Scientist: The target is an MRH domain-containing protein from Bdelloidea: MGIPAFRHIRNGEFYYSYNPCYPFSEESACINVAICQIYKDESASFILGYNSQVTWSISADGKVTLIYSTDDRQTIVNLVCSQELDQLIINGEYEHKHYNLTLSSKCACWNQC

The starting antibody Fv, numbered sequentially along each chain, is: VH: EVKLLESGPGLVAPSESLSITCTISGFSMTNLELSWIRQPPGKGLEWLGVIYDDDIKDFNSLFKSRLSITRDNSKSQVFLEMDSLQTDDTAMYYCAKREFRLNKEYWGQGTSVTVSS VL: EIVMTQSPKFMSTSIGDRVNITCKATQNVGNIVTWYQQKPGQSPQALIFLASFRTTGVPARFTGSGSGTDFTLTINNVKSEDLADYFCLQSYQLPPTFGSGTKLEIK

Backbone model:
Amino acid sequence: MGIPAFRHIRNGEFYYSYNPCYPFSEESACINVAICQIYKDESASFILGYNSQVTWSISADGKVTLIYSTDDRQTIVNLVCSQELDQLIINGEYEHKHYNLTLSSKCACWNQC
Amino acid sequence: EVKLLESGPGLVAPSESLSITCTISGFSMTNLELSWIRQPPGKGLEWLGVIYDDDIKDFNSLFKSRLSITRDNSKSQVFLEMDSLQTDDTAMYYCAKREFRLNKEYWGQGTSVTVSS
Amino acid sequence: EIVMTQSPKFMSTSIGDRVNITCKATQNVGNIVTWYQQKPGQSPQALIFLASFRTTGVPARFTGSGSGTDFTLTINNVKSEDLADYFCLQSYQLPPTFGSGTKLEIK
């Protein structure tokens, strides 16, 4: 069980933790997950996705989108090619229980990993 | 197999209220995300509102003052109520359910509602 | 409210053709756009969600593209069963709003 690759990235009243490669556990609710949402005061946490429940698509212009699902939540992660340090951007919860994230990484560039 | 079936009154007099039932089979109510959409004759689609399994609801602001969405988990039913109907509320009314794990939507066949005196 | 301007309103095409249907949003909606097909006498069915993801069972000849404000549904190698109305929907901001629709006829 690893630690999240991106830990406690803040957006509003929440922290978000994410590991695209390996499951991690954080707080009592997020056990072996890909994505965890945590209240700023740590009073509760929610599973936003599992590494085993991801699908993806490539748009006509080559952009990759990942879709993580749980029984009651869905998170999209837009992959952006970048040669800079890896960055996770929390675009937000655009609909109740639907989340929009962006991962900027050189691994999102074709043939760069 | 998930199935949705709308049932409603068919004909309603102006100024009266509408109640439509969406009956869900083949799926648990524990992960519900169910929307109501209508389609006036020969026209496009209008989103009315949504209810989630934690009872959070969102409504189209154009209709919010006249709409209520409720559910009965024991009967696997969701209810749409609309007050103060007028003739331009004549439409096919649909319920639709999103299924996150399958990336799929299920729609009922619709129920026709005509508002006429 | 975000308006989805859909074009064309009507298209007549031949079997085997390639068809493009567009939607333009009045504001940036990211990629949170769904395309629907409604065959005569039937309820709508989702074809493409999140601008480019085909739903289960949708033939590969249907593709979606775009982000931000401009979105396109492409039907390659049109077949007779593609006779339908097509709608886009943005779900980025409440209320979700549909385009006015495109009626596709097959010559």
């Amino acid at each position: 069980m690893g630690i999240p690759a991106f830990r406690h990235i803040r957006n509003g009243e929440f922290y978000y933790s994410y590991n695209p490669c390996y499951p991690f556990s954080e707080e009592s609710a997020c056990i072996n997950v890909a994505i965890c949402q945590i209240y700023k005061d740590e009073s509760a946490s929610f599973i936003l996705g599992y590494n085993s429940q991801v699908t993806w698509s490539i748009s006509a212009d080559g952009k990759v989108t990942l879709i993580y699902s749980t029984d009651d939540r869905q998170t999209i992660v837009n992959l952006v090619c970048s040669q800079e340090l890896d960055q996770l951007i929390i675009n937000g919860e655009y609909e109740h229980k639907h989340y929009n994230l962006t991962l900027s990484s050189k691994c999102a560039c074709w043939n760069q990993c | 197999e998930v199935k949705l079936l709308e049932s409603g009154p068919g004909l309603v007099a102006p100024s009266e209220s509408l109640s439509i039932t969406c009956t869900i089979s083949g799926f648990s109510m524990t992960n519900l995300e169910l929307s109501w959409i209508r389609q006036p004759p020969g026209k496009g689609l209008e989103w009315l509102g949504v209810i989630y399994d934690d009872d959070i609801k969102d409504f189209n602001s154009l209709f919010k003052s006249r709409l209520s969405i409720t559910r009965d988990n024991s009967k696997s039913q969701v209810f749409l109520e609309m007050d103060s109907l007028q003739t331009d509320d004549t439409a096919m009314y649909y319920c639709a359910k999103r299924e996150f794990r399958l990336n799929k939507e299920y729609w009922g066949q619709g129920t026709s509602v005509t508002v006429s005196s | 409210e975000i308006v989805m301007t859909q074009s064309p309103k009507f298209m007549s095409t031949s079997i085997g053709d390639r068809v493009n249907i567009t939607c333009k949003a009045t504001q940036n909606v990211g990629n949170i756009v769904t395309w629907y097909q409604q065959k005569p006498g039937q309820s709508p069915q989702a074809l493409i969600f999140l601008a480019s993801f085909r739903t289960t069972g949708v033939p590969a000849r249907f593709t979606g593209s775009g982000s931000g404000t401009d979105f396109t549904l492409t039907i390659n190698n049109v077949k007779s069963e593609d006779l339908a109305d097509y709608f886009c929907l943005q779900s980025y901001q409440l209320p979700p709003t549909f385009g006015s629709g495109t009626k596709l006829e097959i010559k």

Colleague: All structures here are computed, and every statement about binding comes from a prediction of the interface, not a measurement.

Scientist: What happens with phenylalanine in place of VH Asn31, tyrosine in place of VL Asn31 and leucine in place of VL Ile32?

Colleague: Computed binding drops sharply. In the starting design, these CDR1 residues respectively lie against target Asp71, hydrogen-bond to target Asn78, and rest on target Ile76 and Tyr94. The variant has no reliable placement, so crowding by the new rings is only a guess.

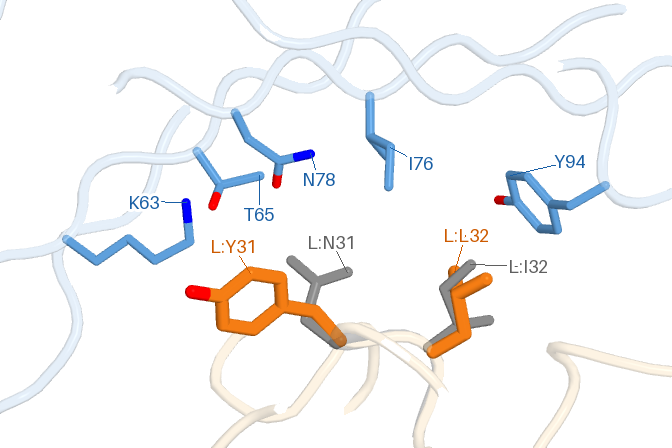
Tyrosine in place of VL Asn31 and leucine in place of VL Ile32 near target Ile76, Asn78 and Tyr94, with old side chains gray, new ones orange and the target blue. Each close-up shows one of several predicted models, with close polar atoms joined by dashes; the discussion ignores those that don't recur across predictions.

Scientist: And phenylalanine in place of VH Arg98, methionine in place of VL Ile32 and glycine in place of VL Leu50?

Colleague: That ranks far lower, with no trustworthy pose. Arg98, in CDR-H3, normally forms a salt bridge with target Glu95, which phenylalanine cannot do. Glycine removes the CDR-L2 side chain covering target Ile67 and Ile76. Either loss could matter, as could the methionine.

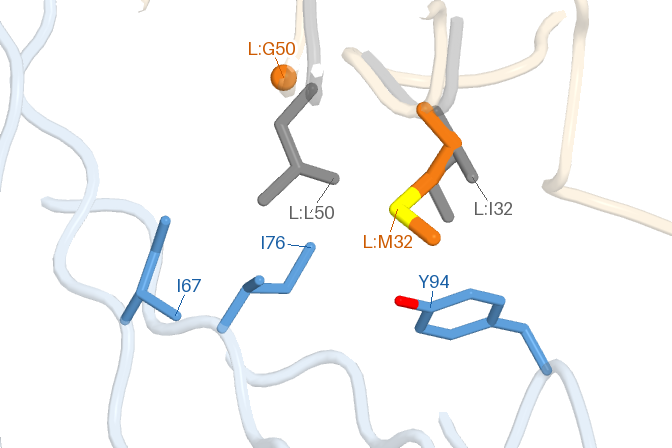
Methionine in place of VL Ile32 and glycine in place of VL Leu50, overlaid on the earlier pose beside target Ile67, Ile76 and Tyr94.

Scientist: What about glutamate in place of VH Phe100, tryptophan in place of VL Ile32 and glutamate in place of VL Tyr92?

Colleague: The combination is expected to hurt badly, and its placement is uncertain. Phe100, in CDR-H3, lies against target Asp72, Gln74 and His98, while Tyr92, in CDR-L3, grazes target Tyr94. Adding acids near an already acidic surface may cause repulsion, and tryptophan may be too bulky.

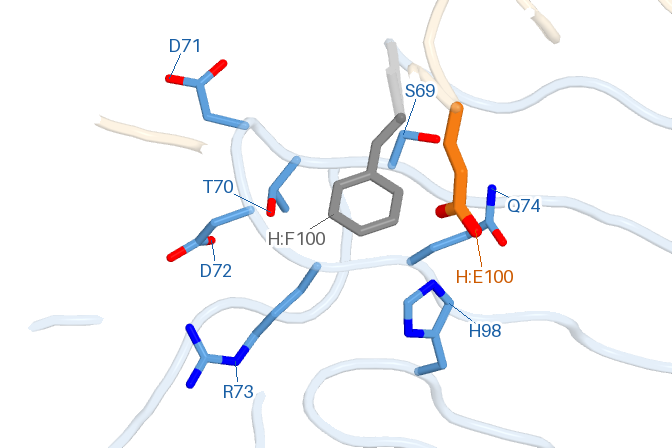
Glutamate in place of VH Phe100, overlaid on the earlier pose near target Asp72, Gln74 and His98.

Scientist: Suppose VH has threonine in place of Asn31, asparagine in place of Asp53 and valine in place of Ile56.

Colleague: Computed binding goes up, and this becomes the reference. In CDR-H2, Asp53 has a salt bridge to target Lys97 but sits close to the like charge of target Asp72. Neutral asparagine hydrogen-bonds to both. Thr31 and Val56 preserve contact with target Asp71 and His96, respectively. Relief of repulsion is a plausible explanation, though no swap is tested alone.

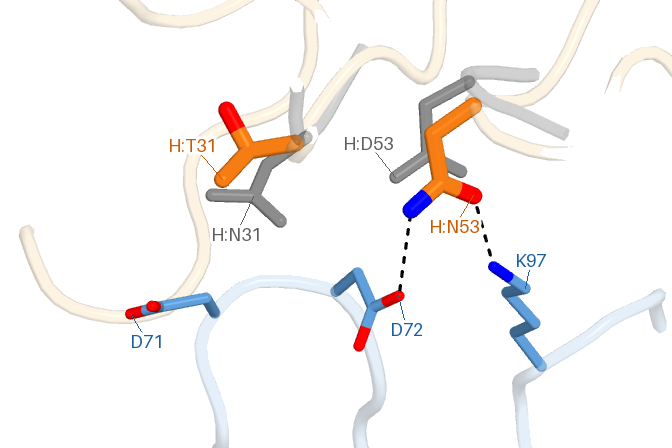
Asparagine in place of VH Asp53 and threonine in place of VH Asn31, with target Asp71, Asp72 and Lys97.

Scientist: From there, how does leucine in place of VH Arg98 fare with arginine in place of VL Tyr92?

Colleague: It is computed to be strongly unfavorable. Leucine can reproduce neither the salt bridge to target Glu95 nor the hydrogen bond to target His98, and the new arginine replaces a light touch on target Tyr94. Without a dependable pose, the cause stays open.

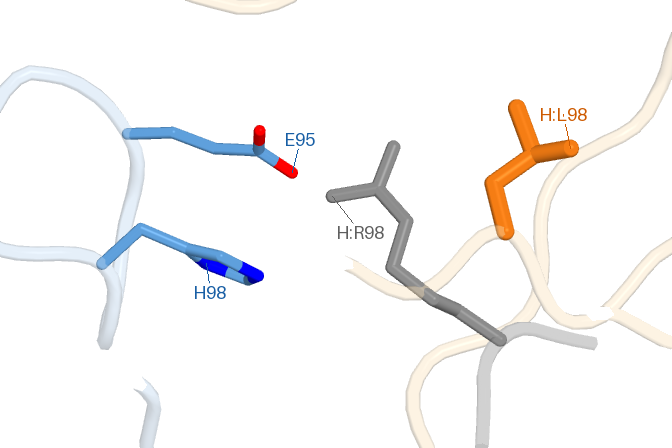
Leucine in place of VH Arg98, overlaid on the earlier pose by target Glu95 and His98.

Scientist: Take tryptophan in place of VH Tyr52, lysine in place of VH Asn53 and threonine in place of VL Phe49.

Colleague: Computed binding falls steeply, and no pose is credible. In the reference, Tyr52 of CDR-H2 hydrogen-bonds to target Glu95, and the framework residue Phe49 covers target Ile67. Threonine offers less hydrophobic surface, tryptophan needs more room, and lysine might repel target Lys97.

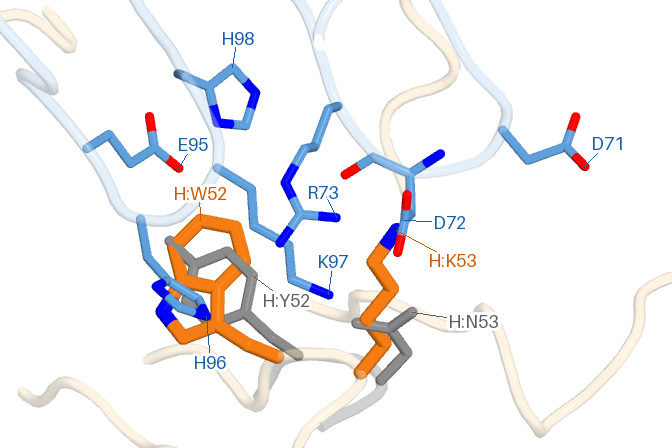
Tryptophan in place of VH Tyr52 and lysine in place of VH Asn53, overlaid on the earlier pose near target Asp72, Glu95, His96 and Lys97.

Scientist: What if VL has leucine in place of Ile32, leucine in place of Phe53 and tyrosine in place of Ser91?

Colleague: The variant ranks lower. Leu32 keeps target Tyr94 but loses Ile76. In CDR-L2, Phe53 spans target Trp56, Ser57, Thr65 and Ile67, whereas leucine gives up Trp56 and Ile67 and picks up Ser59. Tyr91, in CDR-L3, settles against target Tyr94, apparently too little to offset the lost hydrophobic contact.

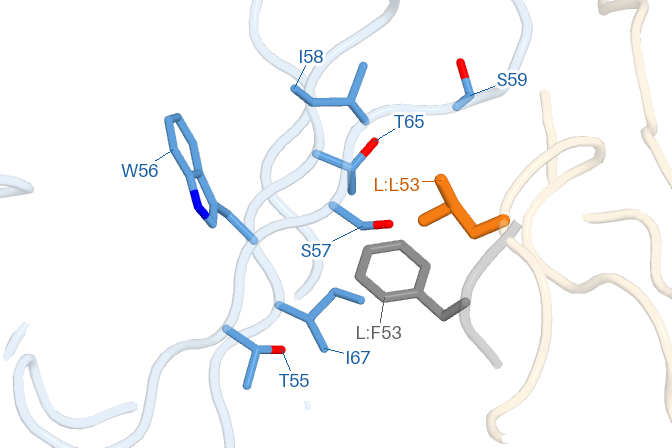
Leucine in place of VL Phe53, with target Trp56, Ser57, Ser59, Thr65 and Ile67.

Scientist: Consider tyrosine in place of Glu33, leucine in place of Val56 and serine in place of Arg101, all in VH.

Colleague: Together they are expected to hurt greatly, leaving the pose unresolved. Glu33, in CDR-H1, sits near the like charge of target Glu95 but also lies against target His98. Val56 touches target His96. Arg101, in CDR-H3, hydrogen-bonds to target Gln53 and forms a salt bridge with target Asp71. Short, neutral serine probably cannot do that work, though it need not be the sole cause.

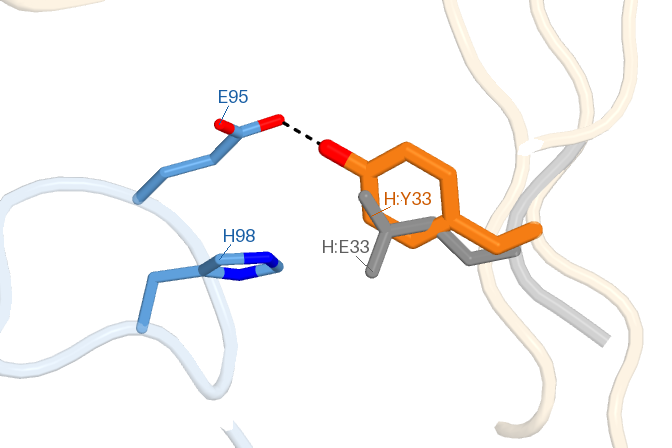
Tyrosine in place of VH Glu33, near target Glu95 and His98.

Scientist: How about glycine in place of VL Tyr92 and histidine in place of VL Pro96?

Colleague: This CDR-L3 pair is computed to be favorable and joins the reference. Proline has no steady target contact, whereas histidine donates a hydrogen bond to target Glu95. VH Tyr52 also settles against that glutamate. Gly92 only grazes target Tyr94, as the tyrosine does. The new bond may explain the gain, but glycine could contribute.

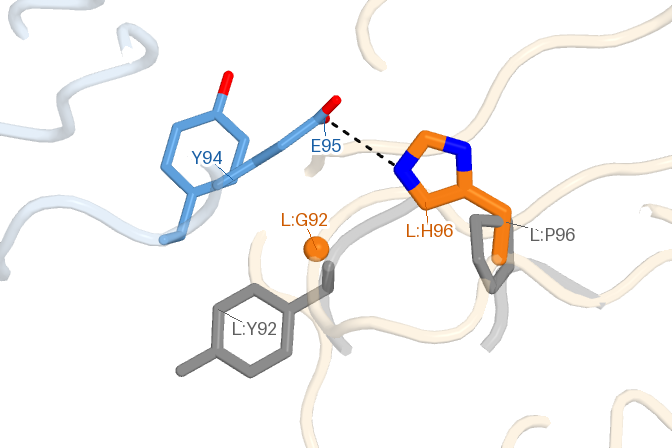
Glycine in place of VL Tyr92 and histidine in place of VL Pro96, with target Tyr94 and Glu95.

Scientist: And glutamine in place of VH Thr31 with threonine in place of VL Ile32?

Colleague: Computed binding goes down. Glutamine only brushes target Asp71, where Thr31 sits snugly. The smaller, more polar Thr32 retains target Tyr94 but loses Ile76, and VH Asn103 loses its hydrogen bond to target Thr55. Looser packing at both sites may be responsible.

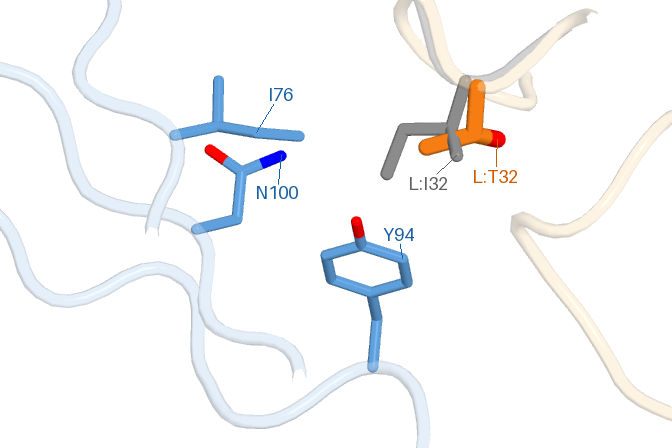
Threonine in place of VL Ile32, with target Ile76, Tyr94 and Asn100.

Scientist: What does asparagine in place of VH Tyr52 do alone?

Colleague: It ranks about the same, so the reference stands. Tyrosine's hydrogen bond to target Glu95 and its packing against Glu95 and His96 give way to a hydrogen bond with His96. VH Asp54 and Asn103 also lose hydrogen bonds. The contacts don't explain why this costs so little, but the ring appears dispensable.

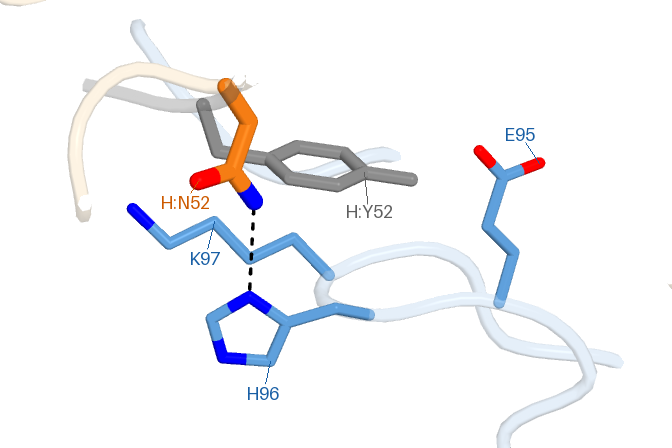
Asparagine in place of VH Tyr52, with target Glu95, His96 and Lys97.

Scientist: What about aspartate in place of VL Ile32 and alanine in place of VL Ser91?

Colleague: That is computed to be very unfavorable. Aspartate abandons the packing on target Ile76 and Tyr94 and brings negative charge near target Glu95, which loses its salt bridge with VH Arg98. Alanine skims the target much as serine does, making aspartate the likelier cause.

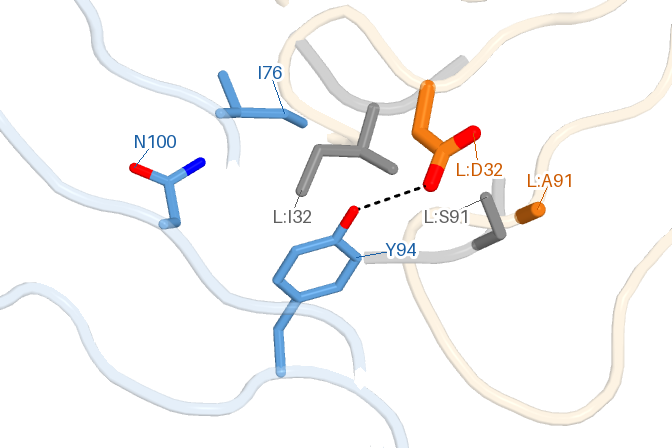
Aspartate in place of VL Ile32 and alanine in place of VL Ser91, near target Ile76, Tyr94 and Asn100.

Scientist: Suppose we have asparagine in place of VH Thr31, lysine in place of VH Arg98 and glycine in place of VL Ser91.

Colleague: Computed binding is essentially unchanged, and the swaps are not kept. Asn31 still rests on target Asp71, and Gly91 remains marginal. Lysine loses the salt bridge to target Glu95 and just brushes His98. That bridge therefore seems nonessential here, although lysine's retained positive charge may still be useful.

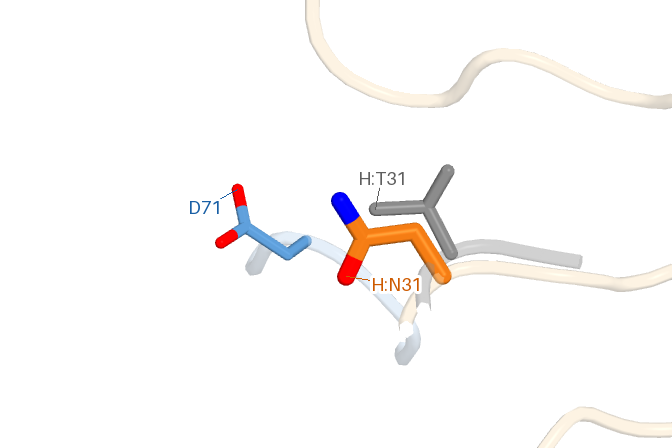
Asparagine in place of VH Thr31, beside target Asp71.

Scientist: And leucine in place of VH Phe100, by itself?

Colleague: It is expected to help, and it enters the reference. Leucine keeps the ring's contacts with target Asp72, Arg73, Gln74 and His98, while its backbone recovers a hydrogen bond to target Ser69 seen in the starting design. VH Arg98 now leans on target His98 too. The smaller, branched side chain may let the loop seat better.

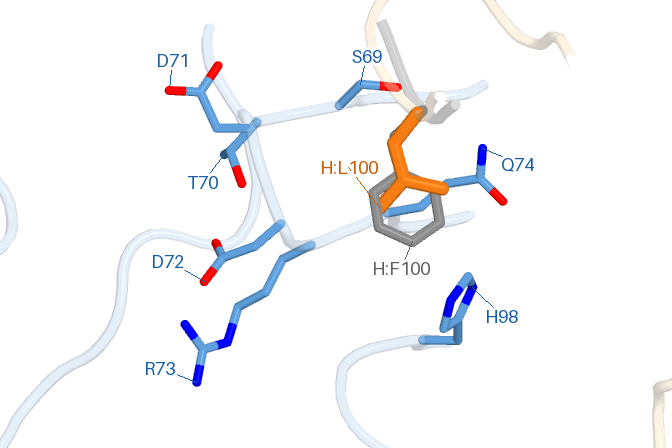
Leucine in place of VH Phe100, with target Ser69, Asp72, Arg73, Gln74 and His98.

Scientist: How does a variant do with phenylalanine in place of VH Tyr52, methionine in place of VH Leu100 and asparagine in place of VL His96?

Colleague: It ranks much lower. Phe52 keeps its packing but lacks the hydroxyl that bonds to target Glu95, while Asn96 still bonds there. Methionine shifts toward target Asp71, losing Arg73, Gln74 and the backbone bond to Ser69. VH Arg98 loses its salt bridge as well. Since asparagine is tolerated at VH position 52, a disturbed CDR-H3 seems a better explanation than the missing hydroxyl alone.

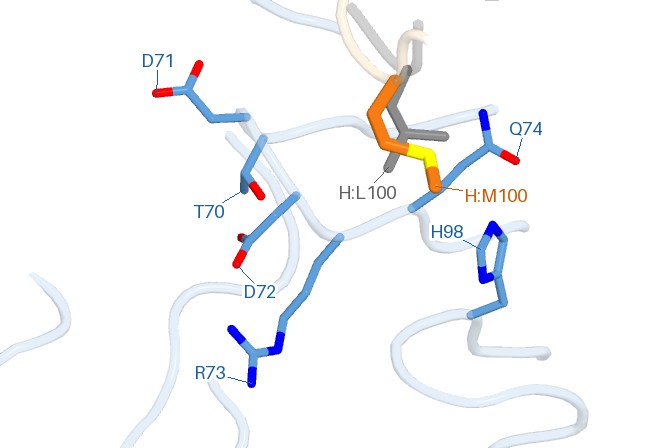
Methionine in place of VH Leu100, with target Asp71, Asp72, Arg73, Gln74 and His98.

Scientist: Take glycine in place of VH Leu100 and tyrosine in place of VL Phe49.

Colleague: Down goes computed binding. Glycine offers only a backbone hydrogen bond to target Gln74, and VH Arg98 lets go of target His98. Tyr49 trades hydrophobic contact with target Ile67 for a hydrogen bond to Ser57. The new polar contacts seem not to repay the lost packing.

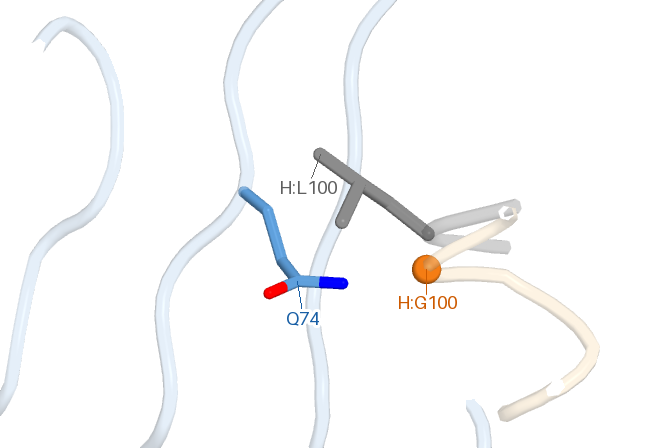
Glycine in place of VH Leu100 near target Gln74, with the earlier binder overlaid on the new pose.

Scientist: What about just glutamate in place of VL Ser91?

Colleague: That swap is expected to hurt. Serine lightly touches target Tyr94 and Glu95, whereas glutamate puts a like charge near Glu95. The pose shifts, probably through repulsion: VH Leu100 gains contact with target Ile67 and Ile76, while VH Glu33 and Arg98 lose contacts with target His98.

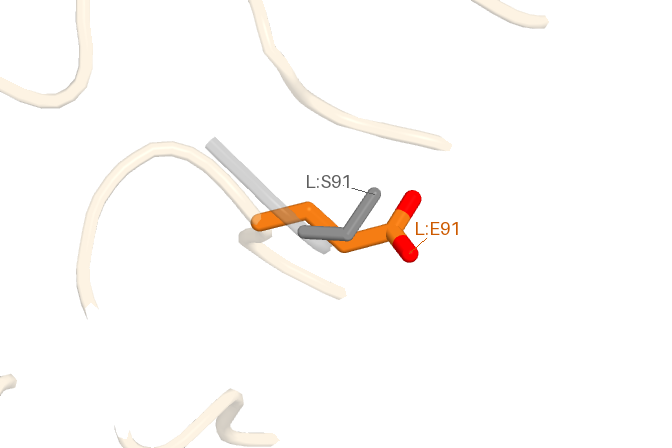
Glutamate in place of VL Ser91, with no target residue close enough to be drawn.

Scientist: And tyrosine in place of VH Asn53, tyrosine in place of VL Phe53 and threonine in place of VL Gly92?

Colleague: Computed binding goes down a long way. VH Tyr53 still hydrogen-bonds to target Asp72 but merely rests against Lys97. VL Tyr53 keeps only target Ser57, losing Trp56, Thr65 and Ile67, perhaps because its hydroxyl fits poorly there. Thr92 stays peripheral, and CDR-H3 loses contacts with target His98 and Gln53. The blame cannot be apportioned.

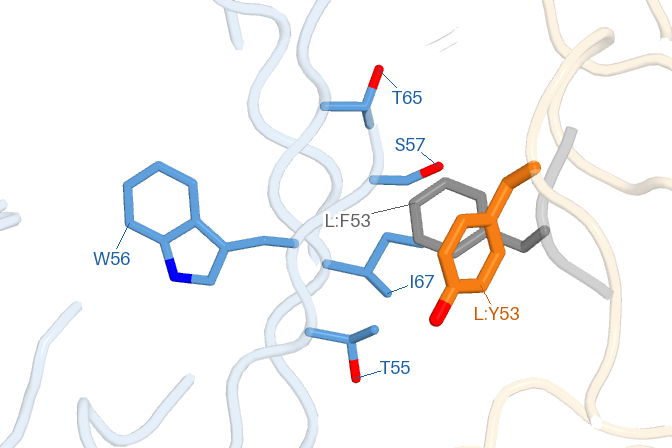
Tyrosine in place of VL Phe53, with target Trp56, Ser57, Thr65 and Ile67.

Scientist: Which design is best overall?

Colleague: The reference carrying Thr31, Asn53, Val56 and Leu100 in VH, and Gly92 and His96 in VL. It ranks far higher than the start, with a confidently predicted interface: VH: EVKLLESGPGLVAPSESLSITCTISGFSMTTLELSWIRQPPGKGLEWLGVIYNDDVKDFNSLFKSRLSITRDNSKSQVFLEMDSLQTDDTAMYYCAKRELRLNKEYWGQGTSVTVSS VL: EIVMTQSPKFMSTSIGDRVNITCKATQNVGNIVTWYQQKPGQSPQALIFLASFRTTGVPARFTGSGSGTDFTLTINNVKSEDLADYFCLQSGQLPHTFGSGTKLEIK

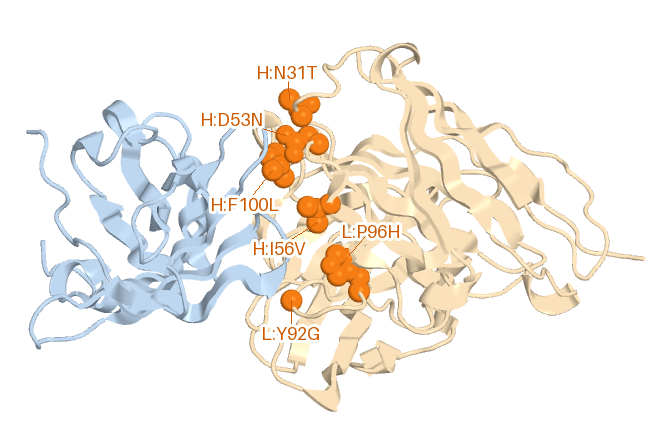
The final complex, with the target pale blue, the binder pale orange and side chains that differ from the start as orange spheres.

Scientist: So what does this target want from a binder?

Colleague: The predictions favor hydrophobic cover on its strands and well-matched polar partners around its loops. VL Ile32, Phe49, Leu50 and Phe53 cover the patch formed by target Trp56, Ile67, Ile76 and Tyr94. Every variant altering them ranks lower, though always alongside other swaps.

In VH, the predictions favor leucine at position 100, neutral Asn53 between target Asp72 and Lys97, and Asp54 paired with Lys97. Arg101 supplies positive charge opposite target Asp71. Near target Glu95, they favor a basic residue at VH position 98 and a hydrogen-bond donor such as histidine at VL position 96. VH position 52 accepts tyrosine or asparagine, and VH position 31 threonine or asparagine.

They disfavor new acids near target Glu95, especially at VL positions 32 and 91, and trading hydrophobic packing for an extra hydrogen bond.